Changing a Minibinder at the Acidic Face of a DnaA Helix-Turn-Helix

One glutamate on the DnaA helix-turn-helix from Pedobacter is touched by four side chains of a small helical binder in the modelled complex. Every structure here is a prediction, and every effect on binding comes from a computed interface score rather than an experiment.

Target: MKGTDVIAIVEKQTGFTVAQMKATRKDEVIKPRYLLTLLLHEEGWSAGRIAELFTRNRTGTGQALKNADRLLGNDKSFKENYLACVAKITEIEDAI
Starting binder, 86 residues: SEEEEADKALEAELLELRVLAVMSIRMLVKPLVRILLRILKRIEDKEARKEFRKYAKKLIAELRKLLEKGDYEEAAKKVKEEIAKQ

Here is the predicted structure of the unmutated complex.
């Protein structure tokens, strides 16, 4: 799956753009950023490439991946958004 | 239709495995899920689709048991074996 397609899916699902996710540390954009980080990594993006997207360092991206994995197990809304995005990714891959 | 609903239910079960898996195993589960869904979509025969759904449900149940017990090495081995079969 192309990274631009993953970005669009997450933006639509969460209601926040990458620009908004980069802008500040407001609580409402933290989980969307973690979700996009997780899904890009699962699509094959390196931590370095994801860090470049968000203008962050690689170490911070590694921590975001760990946090996203924890939220998948412990946060109902994060899990629901993950599943919705993955379902959409699967649908698009099957249509091609 | 009844077939469409059964396929959607199976898809939901397969995607839930990704949530249940820890990060390292999730990267193995992802290609397995993709392979199984692609096979399902290619089967035209209704009875063959039913048999494939039964096979996939059994596999899901076995993997869930391993993951819930924390038998991650065995779960990874089983996922790798299933990918190689396809």
């Amino acid at each position: 799956m192309k990274g631009t397609d993953v970005i669009a899916i997450v933006e639509k699902q969460t209601g926040f753009t990458v620009a908004q996710m980069k802008a500040t540390r407001k609580d409402e954009v933290i989980k969307p950023r973690y979700l996009l980080t997780l899904l890009l990594h699962e699509e094959g993006w390196s931590a370095g490439r994801i860090a470049e997207l968000f203008t962050r360092n690689r170490t911070g991206t590694g921590q975001a991946l760990k946090n996203a994995d924890r939220l998948l197990g412990n946060d109902k809304s994060f899990k629901e958004n993950y599943l919705a995005c993955v379902a959409k990714i699967t649908e698009i891959e099957d249509a091609i | 239709s009844e077939e469409e609903e059964a396929d959607k239910a199976l898809e939901a079960e397969l995607l839930e495995l990704r949530v249940l898996a820890v990060m390292s195993i999730r990267m193995l589960v992802k290609p397995l899920v993709r392979i199984l869904l692609r096979i399902l979509k290619r089967i035209e025969d209704k009875e063959a689709r039913k048999e494939f759904r039964k096979y996939a449900k059994k596999l899901i149940a076995e993997l869930r048991k391993l993951l819930e017990k924390g038998d991650y090495e065995e779960a990874a081995k089983k996922v790798k074996e299933e990918i190689a079969k396809q």

That glutamate is Glu42. Around it the target shows more negative charge, at Glu43, Asp69, Glu91, Glu93 and Asp94, as well as greasy side chains such as Leu38 and Val86 and the ring of Tyr82. The binder meets this face with its helices 1 and 2. Each variant below is built from the working design, meaning the best one so far, and is compared with it.

1. Does L15I/R18A/R34K/K69A improve binding, or is it a liability? It's a predicted liability, and a large one, so the starting design remains the working design. In helix 1, Leu15 packs against the target's Val86 and Ala87, while Arg18 pairs with Glu42, hydrogen-bonds to Tyr82 and lies against Val86. Arg34, in helix 2, only grazes Glu93, and Lys69, in helix 3, has no steady contact with the target. With all four changed, the model no longer settles on a placement. Alanine may simply be too small to cover what Arg18 covers, but the four substitutions can't be separated.

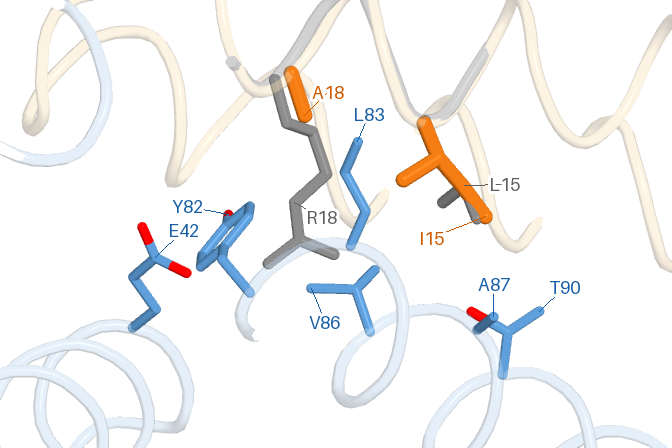
Close-up of L15I and R18A, old side chains gray and new ones orange, with the target's Glu42, Tyr82, Leu83, Val86, Ala87 and Thr90 in blue. Only one of the repeated predictions is pictured each time, with dashes for its possible hydrogen bonds; the discussion ignores those that don't recur across predictions.

2. Should we worry that R18F/R26Y/L37S/K41H might wreck binding? Yes, binding is predicted to worsen greatly, and the working design doesn't change. Arg18 has the contacts just described. Arg26, in helix 2, packs on the target's Glu42 and forms salt bridges with both Glu42 and Asp69. Further along that helix, Leu37 and Lys41 sit only loosely near Thr90 and Asp94. The variant gives no trustworthy pose, so no new contacts can be read. A likely contributor is R26Y, since tyrosine has no positive charge to offer two acids.

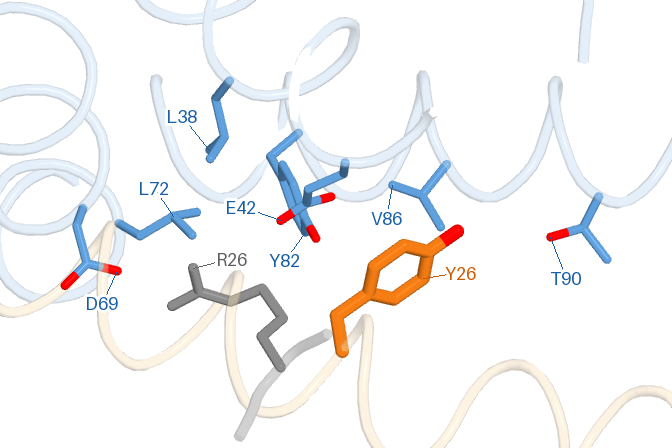
Close-up of R26Y, laid onto the earlier design's pose, with the target's Leu38, Glu42, Asp69, Leu72, Tyr82, Val86 and Thr90.

3. Would E11D/E16L/R26N/R38Q be considered an affinity-maturing change? No, it is predicted to erode affinity, by a wide margin, and nothing is carried forward. Glu16, in helix 1, forms a salt bridge with the target's Lys79, and Arg26 holds Glu42 and Asp69. Glu11, also in helix 1, and Arg38, in helix 2, make only slight contact, with Thr90 and with Glu93 and Asp94 respectively. The predicted complex loses its definition. Leucine can't pair with a lysine's charge, so E16L may be part of the trouble, though three other substitutions came with it.

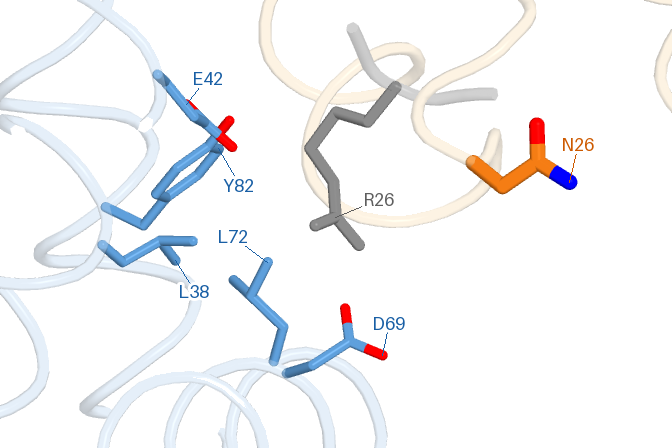
Close-up of R26N, laid onto the earlier design's pose, with the target's Leu38, Glu42, Asp69, Leu72 and Tyr82.

4. Does E11K/K54E make this binder stickier to the target? Yes, stickier by prediction, and plainly so; both substitutions join the working design. At position 11, near the start of helix 1, glutamate hardly met Thr90, whereas lysine packs on it. Position 54, in helix 3, has no steady target contact before or after. In helix 2, the unchanged Lys41 gains a hydrogen bond to the backbone of Asp94. A positive side chain probably suits this acidic face better than a negative one, though the pair was not tested apart.

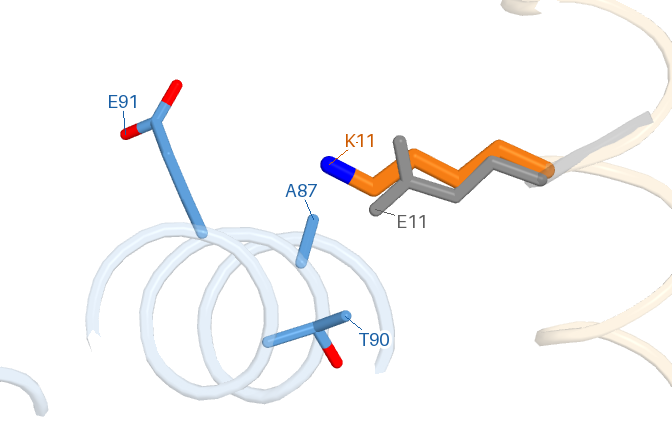
Close-up of E11K, with the target's Ala87, Thr90 and Glu91.

5. Does K11R/R18K/M23Y/K30F improve binding, or is it a liability? It's a liability, with a large predicted loss, and the working design stands. Before the change, Lys11 packs on Thr90, Arg18 serves Glu42, Tyr82 and Val86, Met23 nestles against the target's Leu38 and His41, and Lys30 pairs with Glu43. The last two are in helix 2. Afterwards the model can't place the binder with confidence. Tyrosine is bulkier and stiffer than methionine, which may make it a poor fit at position 23, but the blame could lie with any of the four.

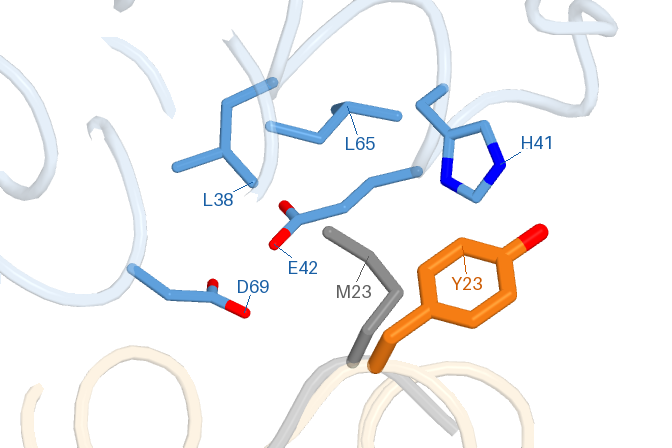
Close-up of M23Y, laid onto the earlier design's pose, with the target's Leu38, His41, Glu42, Leu65 and Asp69.

6. Is R18L/M27R/K30L/R34K a change to fear, one that might wreck binding? No, it should enhance it, according to the prediction, and all four substitutions are kept. Leu18 gives up Arg18's salt bridge and hydrogen bond but still packs on the target's Tyr82 and Val86. Arg27 replaces a methionine that lay on Glu42; it now packs on His41 and hydrogen-bonds to that residue's backbone. Leu30 trades a salt bridge with Glu43 for packing on Glu42, while Lys34 takes up Glu43 and Glu93 together. Lys11 shifts too, bonding to Thr90 and the backbone of Ala87. Small contacts from Val19 to Tyr82 and Met23 to Leu38 disappear. Leucine's greasy character plausibly suits Val86, but the gain belongs to the group.

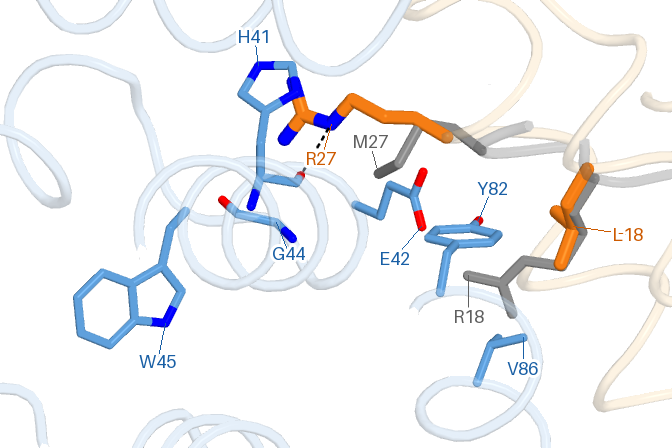
Close-up of R18L and M27R, with the target's His41, Glu42, Gly44, Trp45, Tyr82 and Val86.

7. Would E16R/L18H/V22I/R38N be considered an affinity-maturing change? No, affinity is expected to erode heavily, and the working design is untouched. Glu16 has been pairing with the target's Lys79, and Leu18 packing on Tyr82 and Val86. Val22, in the loop between helices 1 and 2, merely skims Asp69, and Arg38 has only loose contact with Glu93 and Asp94. No reliable pose survives the change. Arginine at position 16 would bring a positive charge toward a lysine, and like charges repel, which may explain some of the loss.

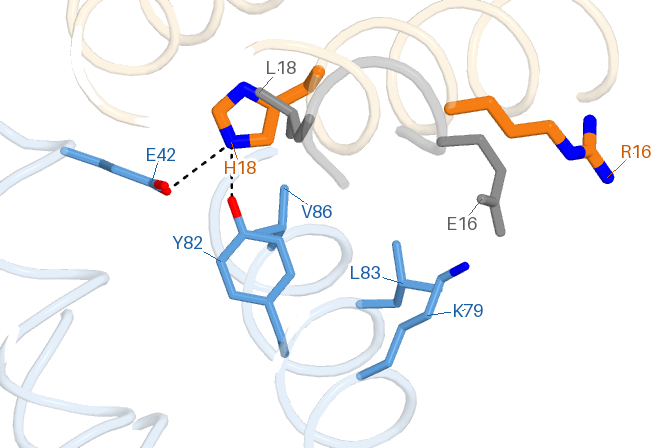
Close-up of L18H and E16R, with the target's Glu42, Lys79, Tyr82, Leu83 and Val86.

8. Does L18M/V22K/R27L/L30H make this binder stickier to the target? No, it is predicted to be far less sticky, so the working design holds. Here the pose survives, and the new contacts can be read. Met18 keeps Tyr82 but loses Val86. Leu27 packs on His41 and Glu42 without the hydrogen bond to His41's backbone. His30 bonds to Glu43 instead of packing on Glu42, Lys22 remains a bystander near Asp69, and the unchanged Met23 lets go of His41. Leucine has no polar group with which to replace arginine's hydrogen bond, a probable part of the cost.

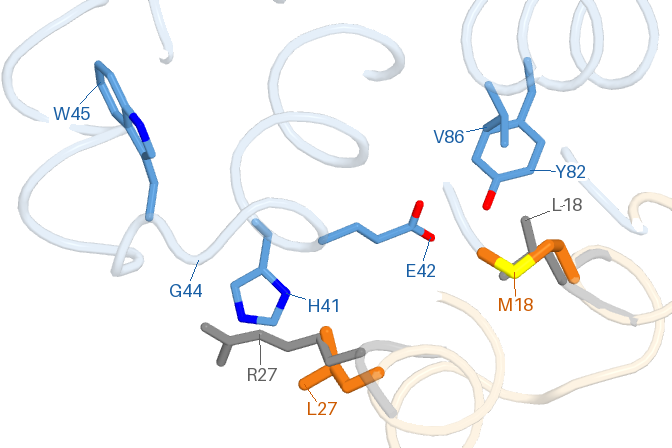
Close-up of R27L and L18M, with the target's His41, Glu42, Gly44, Trp45, Tyr82 and Val86.

9. Does L15F/V19A improve binding, or is it a liability? It's a liability, and the predicted drop is large; neither substitution is kept. Both positions lie in helix 1. Leu15 packs on the target's Val86 and Ala87, and Val19 on Lys79 and Leu83. With phenylalanine and alanine in their places, the modelled complex becomes uncertain. One side chain grows and the other shrinks, so the fit of this greasy strip is probably upset, but the test doesn't say which change matters more.

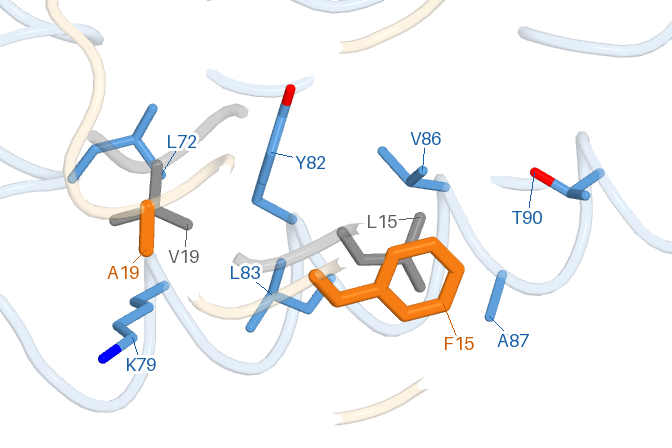
Close-up of L15F and V19A, with the target's Leu72, Lys79, Tyr82, Leu83, Val86, Ala87 and Thr90.

10. Might K11R/L18W/R27N/L37E wreck binding? Yes, binding is predicted to worsen by a wide margin, and the working design carries on as before. Lys11 bonds to Thr90 and to Ala87's backbone, Leu18 packs on Tyr82 and Val86, Arg27 holds His41, and Leu37 now packs on Thr90. The variant leaves no dependable pose. Glutamate at position 37 would add negative charge near the target's own Glu91, Glu93 and Asp94, a plausible source of repulsion, though it is one substitution among four.

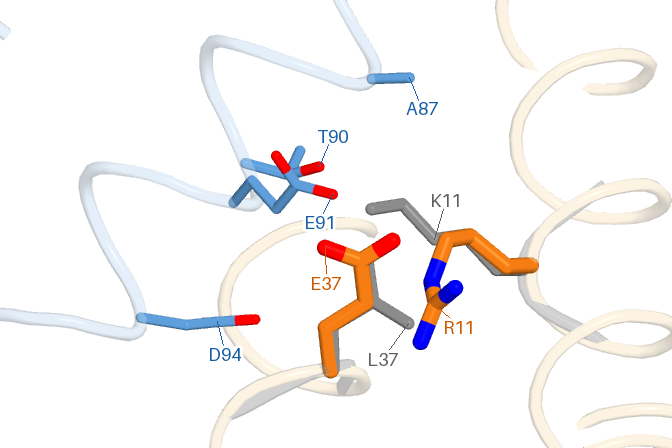
Close-up of K11R and L37E, laid onto the earlier design's pose, with the target's Ala87, Thr90, Glu91 and Asp94.

11. Would K11E/L15I/R27M/K34R be considered an affinity-maturing change? No, the prediction is a large erosion of affinity, and all four are dropped. Lys11 holds Ala87 and Thr90, Leu15 packs on Val86 and Ala87, Arg27 grips His41, and Lys34 bridges Glu43 and Glu93. After the change, the model commits to no arrangement. K11E restores the negative charge that the working design had shed, likely an unwelcome one here. K34R keeps its charge, so charge alone can't condemn it.

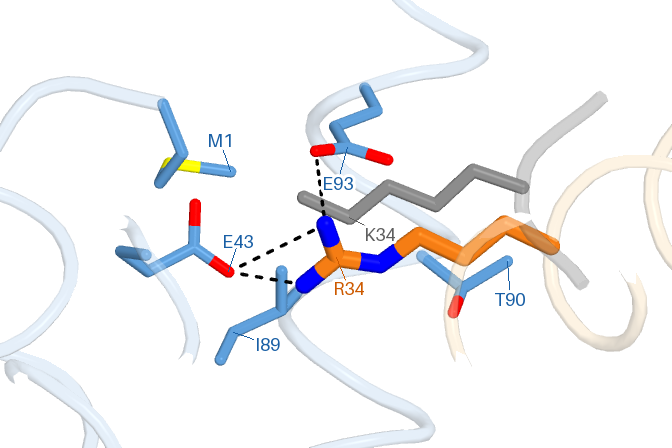
Close-up of K34R, with the target's Met1, Glu43, Ile89, Thr90 and Glu93.

12. Does L59I/E73D make this binder stickier to the target? No, about equally sticky by prediction, and the working design is left as it was. Leu59 lies in helix 3 and Glu73 in helix 4, and neither has steady contact with the target before or after. Both swaps are also mild: one greasy side chain for another of the same size, and one acid for a slightly shorter one. That is probably why so little happens.

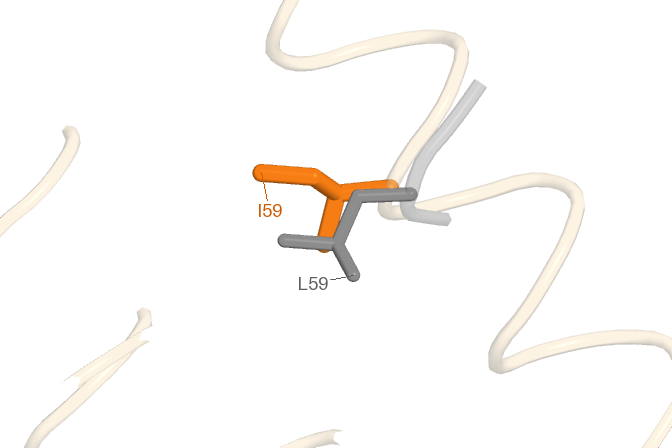
Close-up of L59I, where no target residue is close enough to be drawn.

13. Does E47K/A48K/A56I/D71N improve binding, or is it a liability? It improves binding, the prediction says, by a plain margin, and all four substitutions enter the working design. Positions 47, 48 and 56 are in helix 3, and 71 is in a loop. None has steady contact with the target, either before or after, so the contacts don't explain the gain. The binder does become less negative overall, which might help it near an acidic face, but that remains a guess.

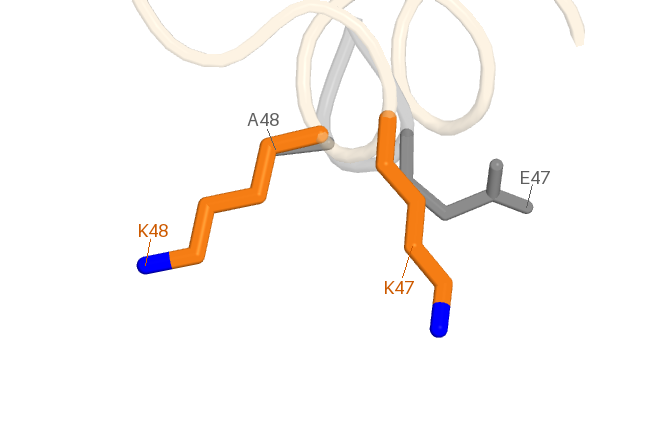
Close-up of E47K and A48K, where no target residue is close enough to be drawn.

14. Is there reason to worry that K11A/L18I/L20K/R27M might wreck binding? Yes, binding is predicted to worsen severely, and the working design stays put. Lys11, Leu18 and Arg27 have their familiar partners: Ala87 and Thr90, Tyr82 and Val86, and His41. Leu20, in helix 1, doesn't touch the target steadily. No confident arrangement remains. Alanine and methionine both lack the polar ends that let Lys11 and Arg27 hydrogen-bond, a likely loss, though L20K could also matter by disturbing the binder itself.

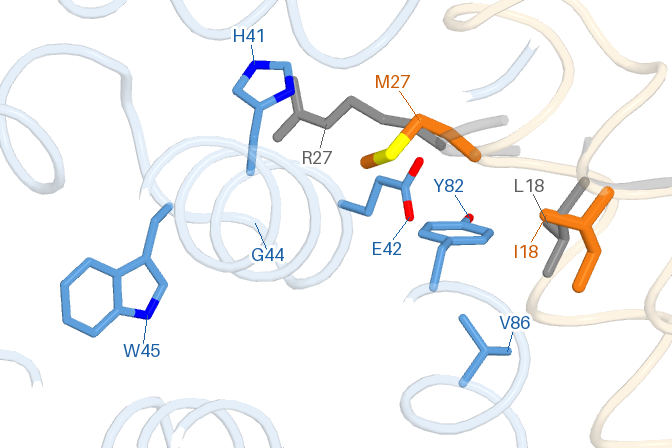
Close-up of R27M and L18I, with the target's His41, Glu42, Gly44, Trp45, Tyr82 and Val86.

15. Would L18I/M23I/R26E/R42P be considered an affinity-maturing change? No, affinity is predicted to erode by a wide margin, and none of it is adopted. Leu18 packs on Tyr82 and Val86, and Met23 on His41 and Leu65. Arg26 bridges Glu42 and Asp69 while lying against Glu42 and Leu72, and Arg42, late in helix 2, hydrogen-bonds to the backbone of Ile96. The variant's pose can't be trusted. R26E sets an acid against two acids, so repulsion is a reasonable suspect, with three others beside it.

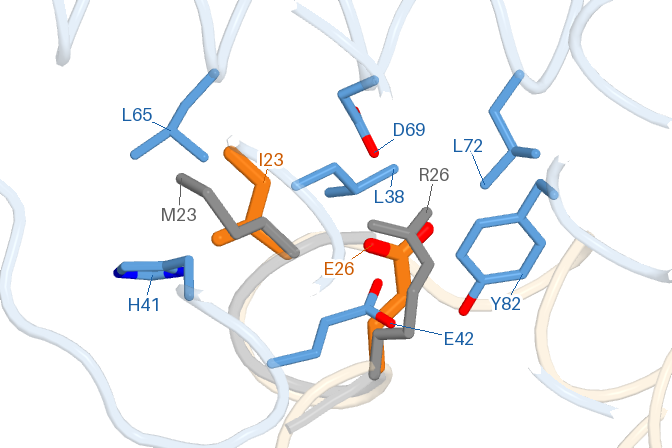
Close-up of R26E and M23I, laid onto the earlier design's pose, with the target's Leu38, His41, Glu42, Leu65, Asp69, Leu72 and Tyr82.

16. Does L10V/I35E make this binder stickier to the target? No, less sticky by prediction, a plain loss rather than a large one, and the working design is retained. Leu10, in helix 1, and Ile35, in helix 2, have no steady target contact in either version. Yet the unchanged Leu15 loses its packing on Val86. Putting a charge where Ile35 was may disturb how the binder holds itself together, but the contacts can't confirm this.

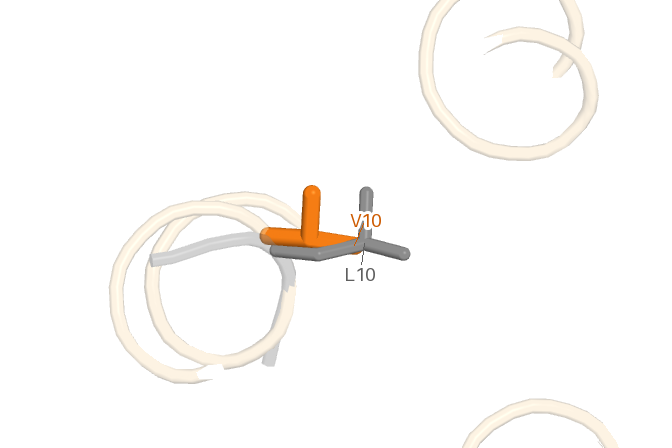
Close-up of L10V, where no target residue is close enough to be drawn.

The overall best is therefore the design reached with E47K/A48K/A56I/D71N, which also carries E11K/K54E and R18L/M27R/K30L/R34K. It is predicted to bind far better than the starting design.

Final design: SEEEEADKALKAELLELLVLAVMSIRRLVLPLVKILLRILKRIEDKKKRKEFREYIKKLIAELRKLLEKGNYEEAAKKVKEEIAKQ

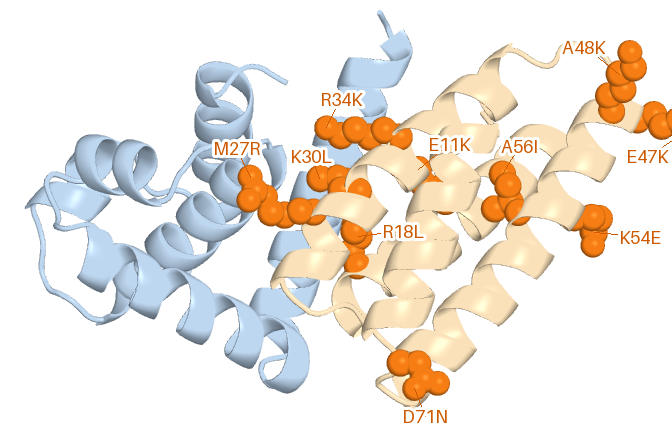
The whole final complex, target pale blue and binder pale orange, with the side chains that differ from the start shown as orange spheres.

What does this target want from a binder? The predictions favor positive side chains around its acids, with greasy ones between them. Arg26 is the clearest anchor, facing Glu42 and Asp69; tyrosine, asparagine and glutamate there all came with large predicted losses, though always in company. Lysine is favored at 11, and aspartate, arginine, glutamate and alanine all sat in losing groups. Lys34 reaches Glu43 and Glu93, yet the same lysine also appeared in a losing group, so its value may depend on its neighbors. Arg27 suits His41, where leucine, methionine and asparagine fared badly in combination. Lys41 and Arg42 reach the backbone of Asp94 and Ile96.

Glu16 is the exception to the positive rule, because it faces Lys79; keep it acidic. Along helix 1, leucine at 15 and 18 and valine at 19 suit the greasy strip around Tyr82, Leu83, Val86 and Ala87, and even close relatives such as isoleucine appeared only in losing groups. In helix 2, Met23, Leu30 and Leu37 are best left greasy, with phenylalanine at 30 a caution that not every greasy side chain serves. Avoid adding acids near the target's acids, and take care with positions that never touch it: some changes there are predicted to help, others to hurt, and contacts alone don't say which.